The nanobody covered a patch of Psychrosphaera acylphosphatase made of two helices and an adjoining loop. Hydrophobic side chains lay at the heart of this surface, with amides and glutamates around them.

Target sequence: MKTYKYIVTGKVQGVWFRKNTKQIATQLGMTGYANNLVTGQVKVMATGTDEQHKELKAFLHVGSENAEVQTVDTEEMPQTSFEDFTTG

Starting nanobody: QVQLVETGGGLVQAGGSLRLSCAASGSISSLRGMGWFRQAPGKEREFVATITSVANITYYADSVKGRFTISRDNGKNMVYLQMHSLKPEDTAIYYCAAGTSFISRKPSEYKYWGQGTQVTVSS

Modelled complex:
């Protein structure tokens, strides 16, 4: 189990990106959150297996139907426990 | 190794409806997205709609939004394209496609393809 921070840049707020991220992460069995940043980016913190992170990263590069993802910046974080996957 | 078989094509008048089905068999547990592309005579194969196998997230070409609905069976082995308000420009061979990575609008990212089913929309 590892925790990664994903900073998603692009047209990613107001396009259901966080909702779809939560749906994907929950179905994969991951915990964490997807939160809008004041910069217009979305911050995703997720805890899961290497395989789950591979799948989540692939989704984040695609995004929701109306999203336009430019970059996904990835950073490994100290392992953190979350109870579920939330949005904010 | 995945095999895809399309059914449901045919001739329909403009304004009509059709439902396409795609049955997947083989090593389907590795699939992450399935969808539909179409090819009209003299044109390149173009994206129509796709759906993820995780969370059933859908993606549509602008030309079909509001008219076509993609869905799949809970068992992950059937994908459907419900087409309404069909236009002559929807005439094409419709291909089912499947891939092992999350969804792309590009045909080159799909590993598996069906043989296609003809949809003809008369005016």
């Amino acid at each position: 189990m590892k925790t990664y921070k994903y900073i998603v840049t692009g047209k990613v707020q107001g396009v259901w990106f966080r909702k779809n991220t939560k749906q994907i992460a929950t179905q994969l069995g991951m915990t964490g959150y997807a939160n809008n940043l004041v910069t217009g980016q979305v911050k995703v913190m997720a805890t899961g297996t290497d395989e789950q992170h591979k799948e989540l990263k692939a989704f984040l590069h695609v995004g929701s139907e109306n999203a336009e993802v430019q970059t996904v910046d990835t950073e490994e974080m100290p392992q953190t426990s979350f109870e579920d996957f939330t949005t904010g | 190794q995945v095999q895809l078989v399309e059914t449901g094509g045919g001739l329909v008048q403009a304004g009509g409806s059709l439902r396409l089905s795609c049955a997947a068999s083989g090593s389907i547990s590795s699939l992450r997205g399935m969808g539909w592309f179409r090819q009209a005579p003299g044109k390149e194969r173009e994206f129509v709609a796709t759906i993820t196998s995780v969370a059933n997230i859908t993606y549509y070409a602008d030309s079909v939004k509001g008219r076509f609905t993609i869905s799949r069976d809970n068992g992950k082995n059937m994908v459907y394209l419900q087409m309404h308000s069909l236009k002559p420009e929807d005439t094409a061979i419709y291909y089912c496609a499947a891939g092992t990575s999350f969804i792309s609008r590009k045909p080159s990212e799909y590993k598996y393809w069906g043989q296609g089913t003809q949809v003809t929309v008369s005016s």

All structures and binding outcomes here were predicted from a modelled interface, not measured. Numbering runs sequentially along each chain and follows no antibody scheme.

At the start, the binder's CDR2 laid Val54, Ala55 and Ile57 along the target helix bearing Ile24. Arg32 in CDR1 and Phe102 in CDR3 met the other helix, while binder Tyr59, Tyr60 and Lys65 engaged the loop around target Glu65.

## Variant 1: p.Arg32Tyr

Binder Arg32 rested against target Glu55 and formed a salt bridge with it. With p.Arg32Tyr applied, predicted binding was greatly reduced. No reliable binding pose emerged, probably because a neutral aromatic ring could not replace the charge pairing.

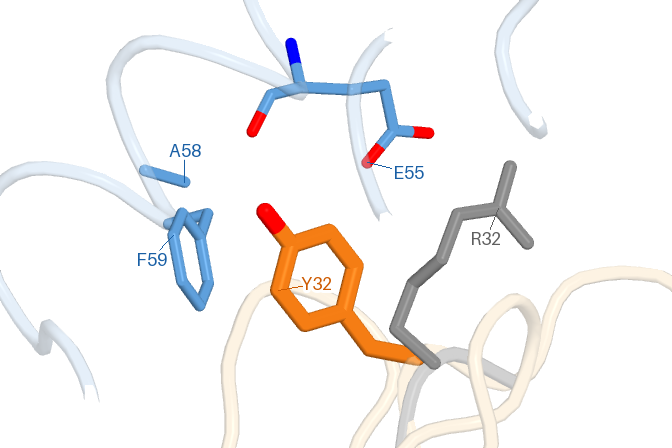
The p.Arg32Tyr site, with the old side chain gray, the new one orange, and target Glu55, Ala58 and Phe59 blue. Dashes in these pictures mark polar contacts in a single prediction; the discussion ignores those that don't recur across predictions.

## Variant 2: p.Arg32Asn

A short amide replaced the same arginine opposite target Glu55. Predicted binding with p.Arg32Asn worsened sharply. The binder could not be placed with confidence, and asparagine likely lacked both the reach and the charge to hold the glutamate.

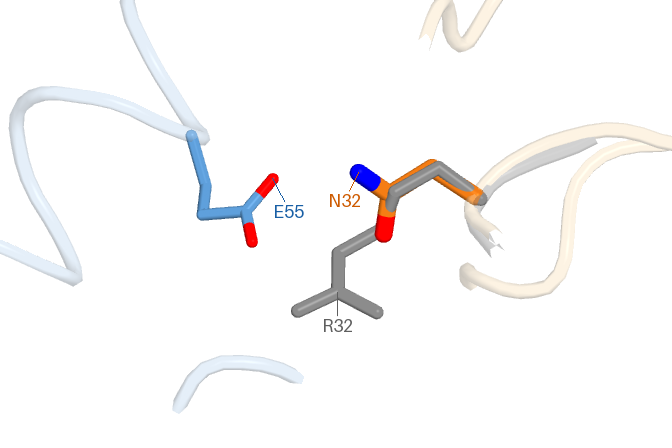
Binder p.Arg32Asn beside target Glu55.

## Variant 3: p.Tyr59Lys

Binder Tyr59 lay against target Val62, Ser64 and Glu65 and hydrogen-bonded to the Gly63 backbone. The computed verdict on p.Tyr59Lys was detrimental. The lysine's contacts were uncertain, but a flexible chain was plausibly a poor substitute for a flat ring against this loop.

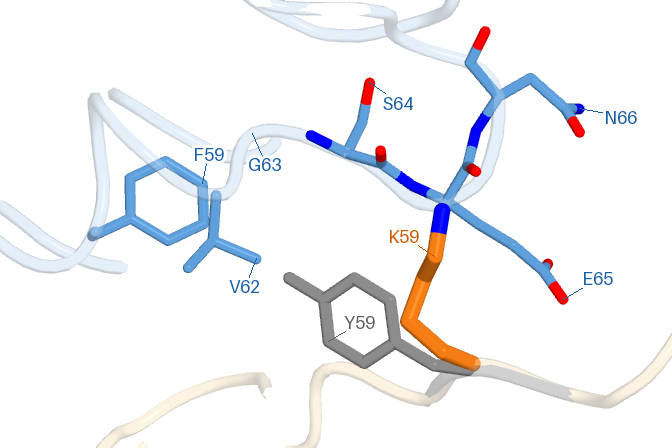
Binder p.Tyr59Lys with the target stretch from Val62 to Asn66.

## Variant 4: p.Ile103Leu

Ile103, in the binder's CDR3, only grazed target Val62. In terms of predicted binding, p.Ile103Leu was a step backward from the best design so far. It gave no dependable pose, and so faint an original contact did not explain the loss.

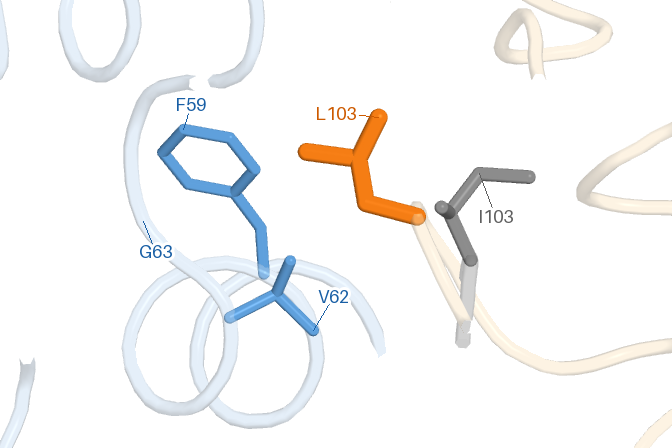
Binder p.Ile103Leu near target Phe59, Val62 and Gly63.

## Variant 5: p.Tyr59Arg

Arginine replaced binder Tyr59 along the target stretch from Val62 to Glu65. The model suggested that p.Tyr59Arg severely hindered recognition of the target. The complex was poorly defined, so a positive charge near Glu65 apparently could not make up for the tyrosine's fit.

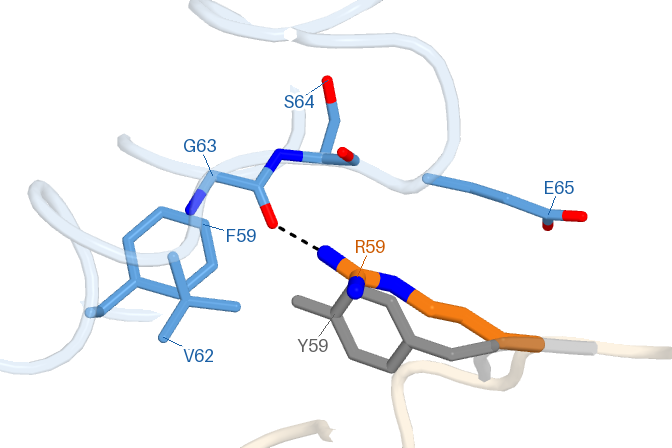
Binder p.Tyr59Arg with target Val62, Gly63, Ser64 and Glu65.

## Variant 6: p.Ser104Pro

Ser104, in the binder's CDR3, had no consistent contact with the target. With p.Ser104Pro applied, predicted binding was greatly enhanced, and the mutation was carried forward.

Pro104 settled against target Val62, and binder Phe102 gained a contact with the same valine. Proline offers a nonpolar ring and restricts the backbone, so it may have both covered this hydrophobic spot and steadied CDR3 in a suitable shape.

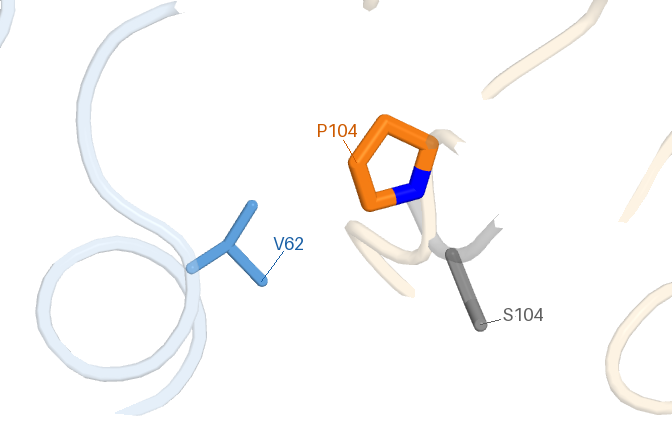
Binder p.Ser104Pro beside target Val62.

## Variant 7: p.Ile57Val

In the Pro104 design, binder Ile57 touched target Asn20, Gln23 and Ile24. Predicted binding with p.Ile57Val fell steeply, and no trustworthy pose remained. Valine is just one carbon smaller, which suggested that isoleucine's full length was needed to meet the helix.

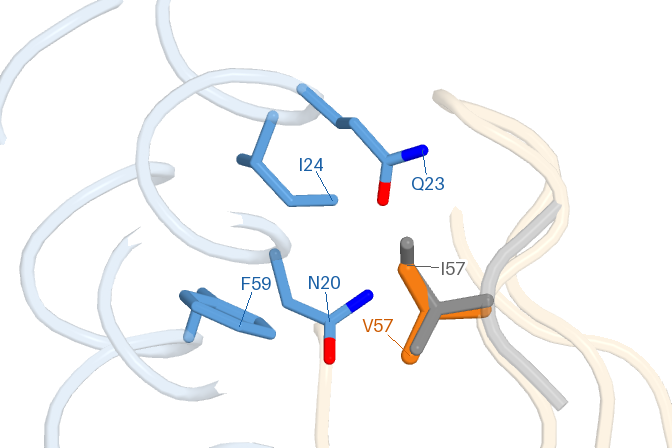
Binder p.Ile57Val with target Asn20, Gln23, Ile24 and Phe59.

## Variant 8: p.Ala55Gly

Binder Ala55 nestled against target Gln23 and Ile24. On evaluation, p.Ala55Gly was predicted to be detrimental. Gly55 made backbone hydrogen bonds to target Gln23 and Gln27, but these seemingly did not repay the lost packing of the methyl group and the added flexibility.

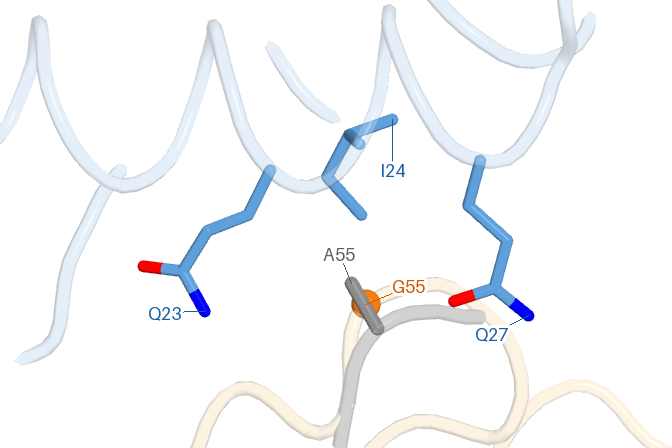
Binder p.Ala55Gly beside target Gln23, Ile24 and Gln27.

## Variant 9: p.Tyr59Phe

This mutation kept the ring of binder Tyr59, the hydrogen-bond partner of target Gly63, and removed its hydroxyl. For predicted binding, p.Tyr59Phe was a long step backward from the best design so far. The pose became uncertain, pointing to the hydroxyl's bond with the target backbone as a likely anchor.

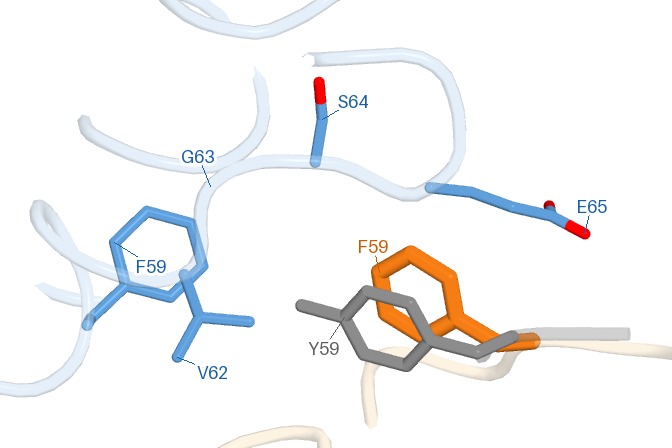
Binder p.Tyr59Phe with the target stretch from Val62 to Glu65.

## Variant 10: p.Arg32Asn

Asparagine again replaced the binder arginine paired with target Glu55, this time with Pro104 present. Modelling suggested that p.Arg32Asn strongly hindered recognition. No clear pose emerged, so the added CDR3 packing had apparently not made the salt bridge dispensable.

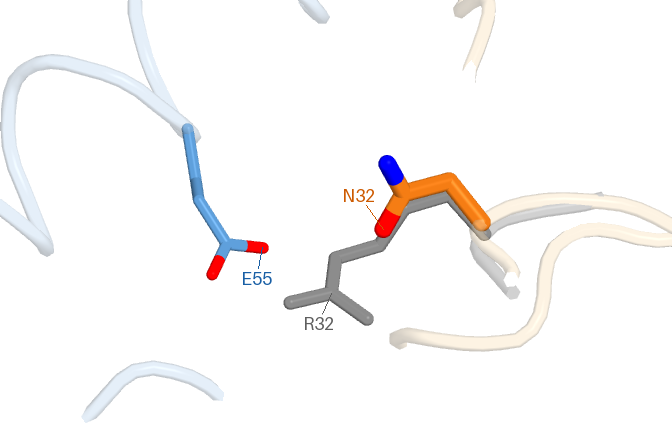
Binder p.Arg32Asn opposite target Glu55.

## Variant 11: p.Val54Glu

Binder Val54 sat among target Ile24, Gln27 and Leu28. With p.Val54Glu applied, binding was expected to be much weaker. The binder found no convincing placement, probably because pressing a carboxylate against isoleucine and leucine strips away its water without offering a countercharge.

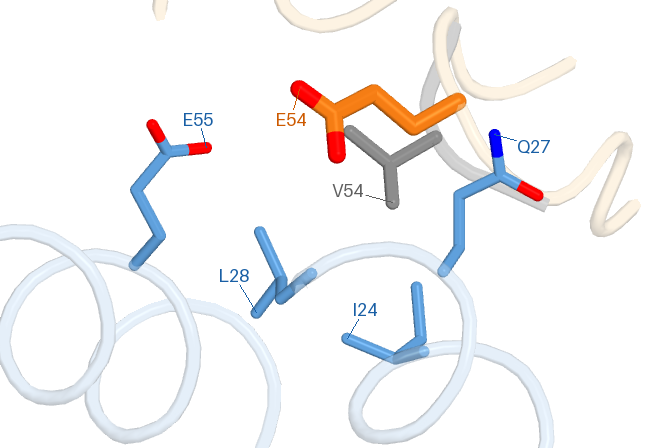
Binder p.Val54Glu with target Ile24, Gln27, Leu28 and Glu55.

## Variant 12: p.Ile103Glu

In the best design so far, binder Ile103 made no lasting contact with the target. Predicted binding with p.Ile103Glu improved, and the mutation was kept alongside Pro104.

Glu103 merely brushed target Val62, while the binder's framework Lys65 gained packing against target Glu65. A charged side chain may have suited this largely exposed position better than a hydrophobic one, though the contacts did not establish the cause.

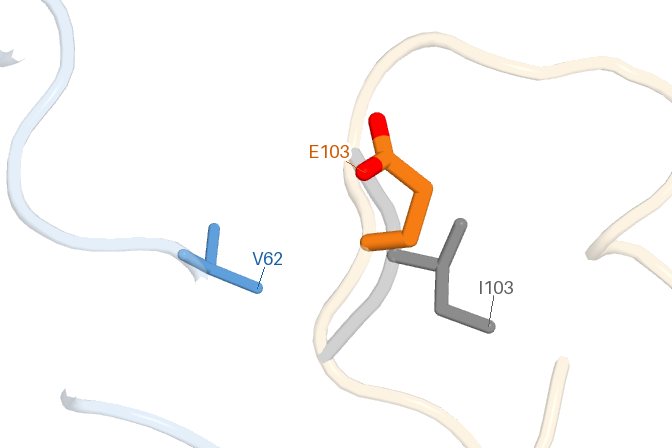
Binder p.Ile103Glu near target Val62.

## Variant 13: p.Ala55Leu

A larger, branched side chain replaced binder Ala55 against target Gln23 and Ile24. The computed verdict on p.Ala55Leu was strongly detrimental. No reliable contacts could be assigned, and leucine was probably too bulky for the gap between CDR2 and the helix.

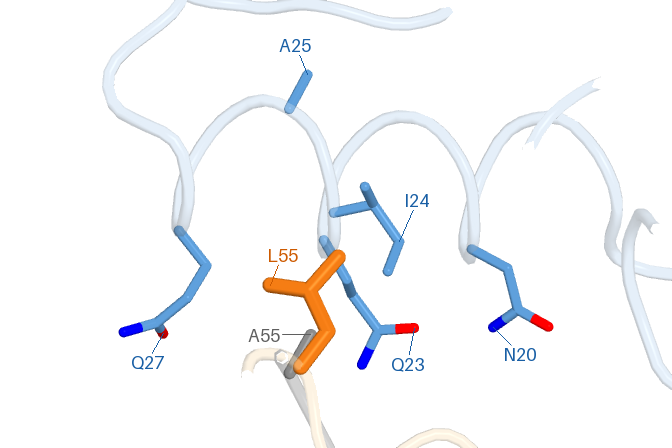
Binder p.Ala55Leu with target Asn20, Gln23, Ile24 and Gln27.

## Variant 14: p.Phe102Asn

Binder Phe102 covered target Ala58, Phe59 and Val62. In terms of predicted binding, p.Phe102Asn fell far behind the best design so far. The model settled on no firm arrangement, likely because a small polar amide could not cover this hydrophobic patch as the ring had.

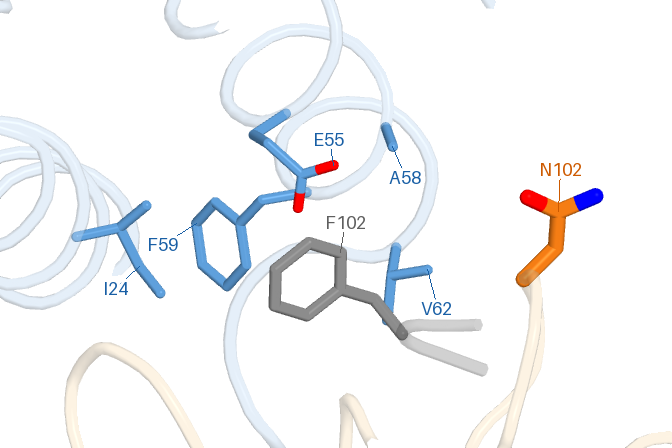
Binder p.Phe102Asn with target Ile24, Glu55, Ala58, Phe59 and Val62.

## Variant 15: p.Ser53Thr

Ser53, in the binder's CDR2, had no regular partner on the target. The model suggested that p.Ser53Thr enhanced recognition, and it joined Glu103 and Pro104 in the best design so far.

Thr53 had no regular partner either, and two packing contacts disappeared: binder Lys65 with target Glu65, and binder Phe102 with target Val62. The contacts therefore did not explain the gain. Threonine's branched side chain may have helped shape CDR2.

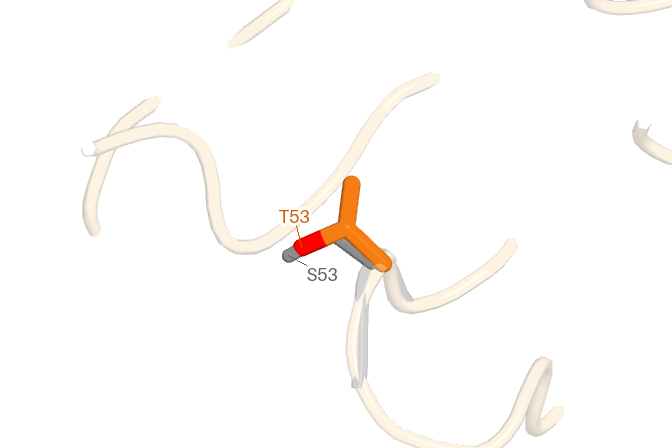
Binder p.Ser53Thr, with no target residue close enough to be drawn.

## Variant 16: p.Val54Met

Methionine replaced binder Val54 against target Ile24, Gln27 and Leu28. With p.Val54Met applied, predicted binding was greatly reduced. Met54 touched only Leu28, while binder Ala55 lost contact with target Ile24 and binder Ile57 with target Gln23. The longer side chain seemed to have levered CDR2 away from the helix.

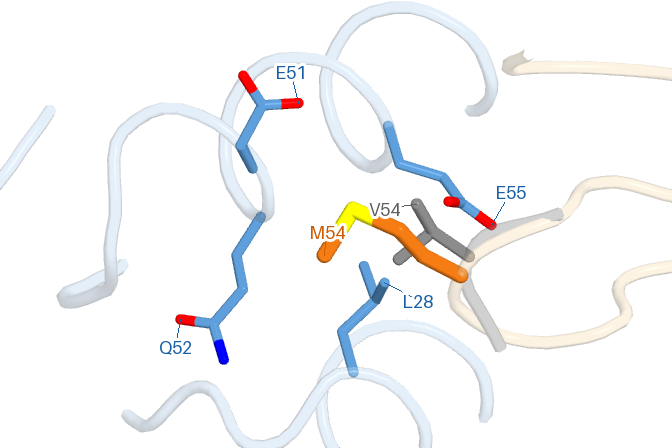
Binder p.Val54Met with target Leu28, Glu51, Gln52 and Glu55.

## Variant 17: p.Arg105Ser

Arg105, in the binder's CDR3, hydrogen-bonded to the backbone of target Glu65. Predicted binding with p.Arg105Ser worsened drastically. The pose was left in doubt, and serine was presumably too short to preserve this link to the loop.

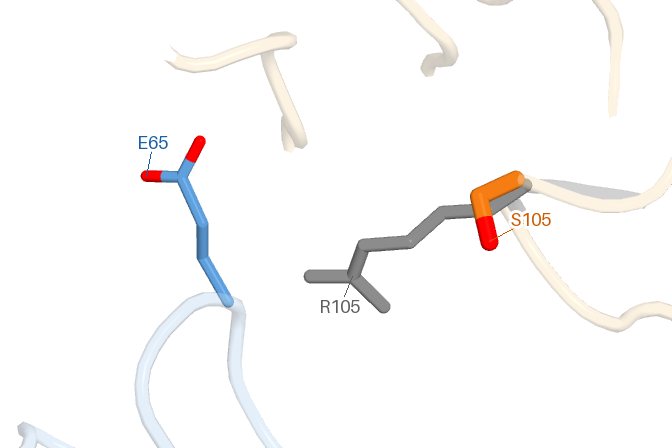
Binder p.Arg105Ser near target Glu65.

## Variant 18: p.Tyr59His

Binder Tyr59 still bonded to the backbone of target Gly63 and leaned on Ser64 and Glu65. On evaluation, p.Tyr59His was predicted to be highly detrimental, and no well-defined complex resulted. Although histidine is aromatic and can donate a hydrogen bond, it probably could not reach as far as the tyrosine hydroxyl.

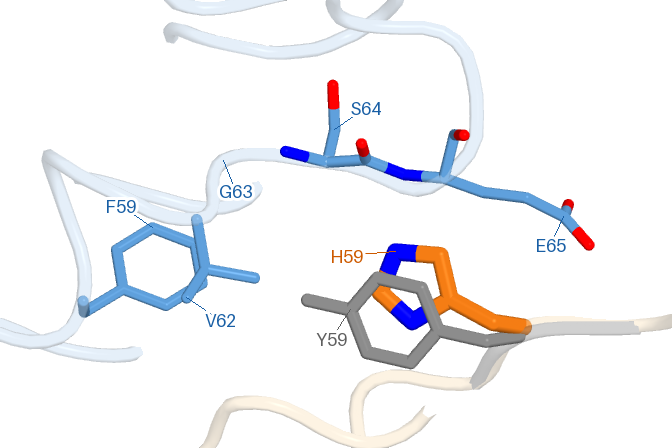
Binder p.Tyr59His with target Val62, Gly63, Ser64 and Glu65.

## Variant 19: p.Ala55Tyr

Tyrosine replaced binder Ala55 beside target Gln23 and Ile24. The model suggested that p.Ala55Tyr greatly hindered recognition. It yielded no credible pose, most likely because the ring had no room where a methyl group had fitted.

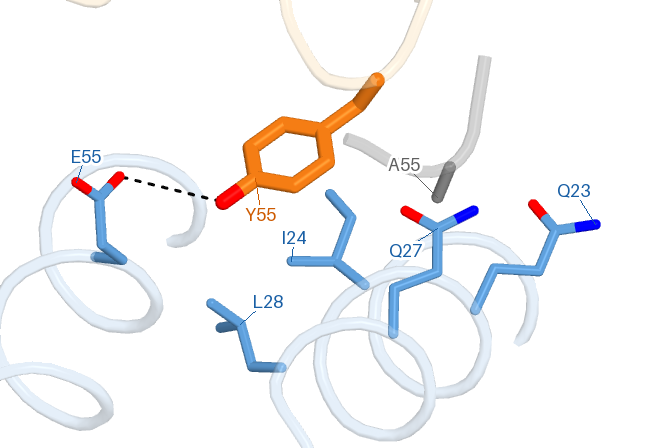
Binder p.Ala55Tyr with target Gln23, Ile24, Gln27 and Leu28.

## The resulting design

The best design overall carried p.Ser53Thr/p.Ile103Glu/p.Ser104Pro. Its interface was modelled with confidence, and its predicted binding was far better than that of the starting nanobody.

Final sequence: QVQLVETGGGLVQAGGSLRLSCAASGSISSLRGMGWFRQAPGKEREFVATITTVANITYYADSVKGRFTISRDNGKNMVYLQMHSLKPEDTAIYYCAAGTSFEPRKPSEYKYWGQGTQVTVSS

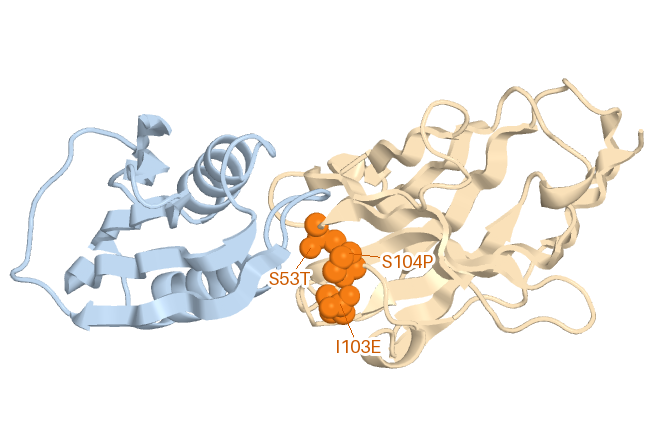
The whole final complex, with the target pale blue, the binder pale orange and the side chains of p.Ser53Thr/p.Ile103Glu/p.Ser104Pro as orange spheres.

Along the target helix from Asn20 to Leu28, the predictions favored closely sized nonpolar side chains: binder Val54, Ala55 and Ile57. On the other helix, they favored a long positive side chain, Arg32, opposite target Glu55, an aromatic Phe102 over target Ala58 and Phe59, and Pro104 against target Val62. The target loop was held by hydrogen bonds, from binder Tyr59 to the Gly63 backbone, from binder Arg105 to the Glu65 backbone, and from the backbone of binder Tyr60 to Glu65.

All the predicted gains came at binder positions that had lacked a stable contact, where threonine was favored at 53, glutamate at 103 and proline at 104. The predictions argued against charge or extra length at 54, glycine or bulk at 55, shortening at 57 or 105, a small polar residue at 102, leucine at 103, and giving up either the salt bridge at 32 or the tyrosine at 59.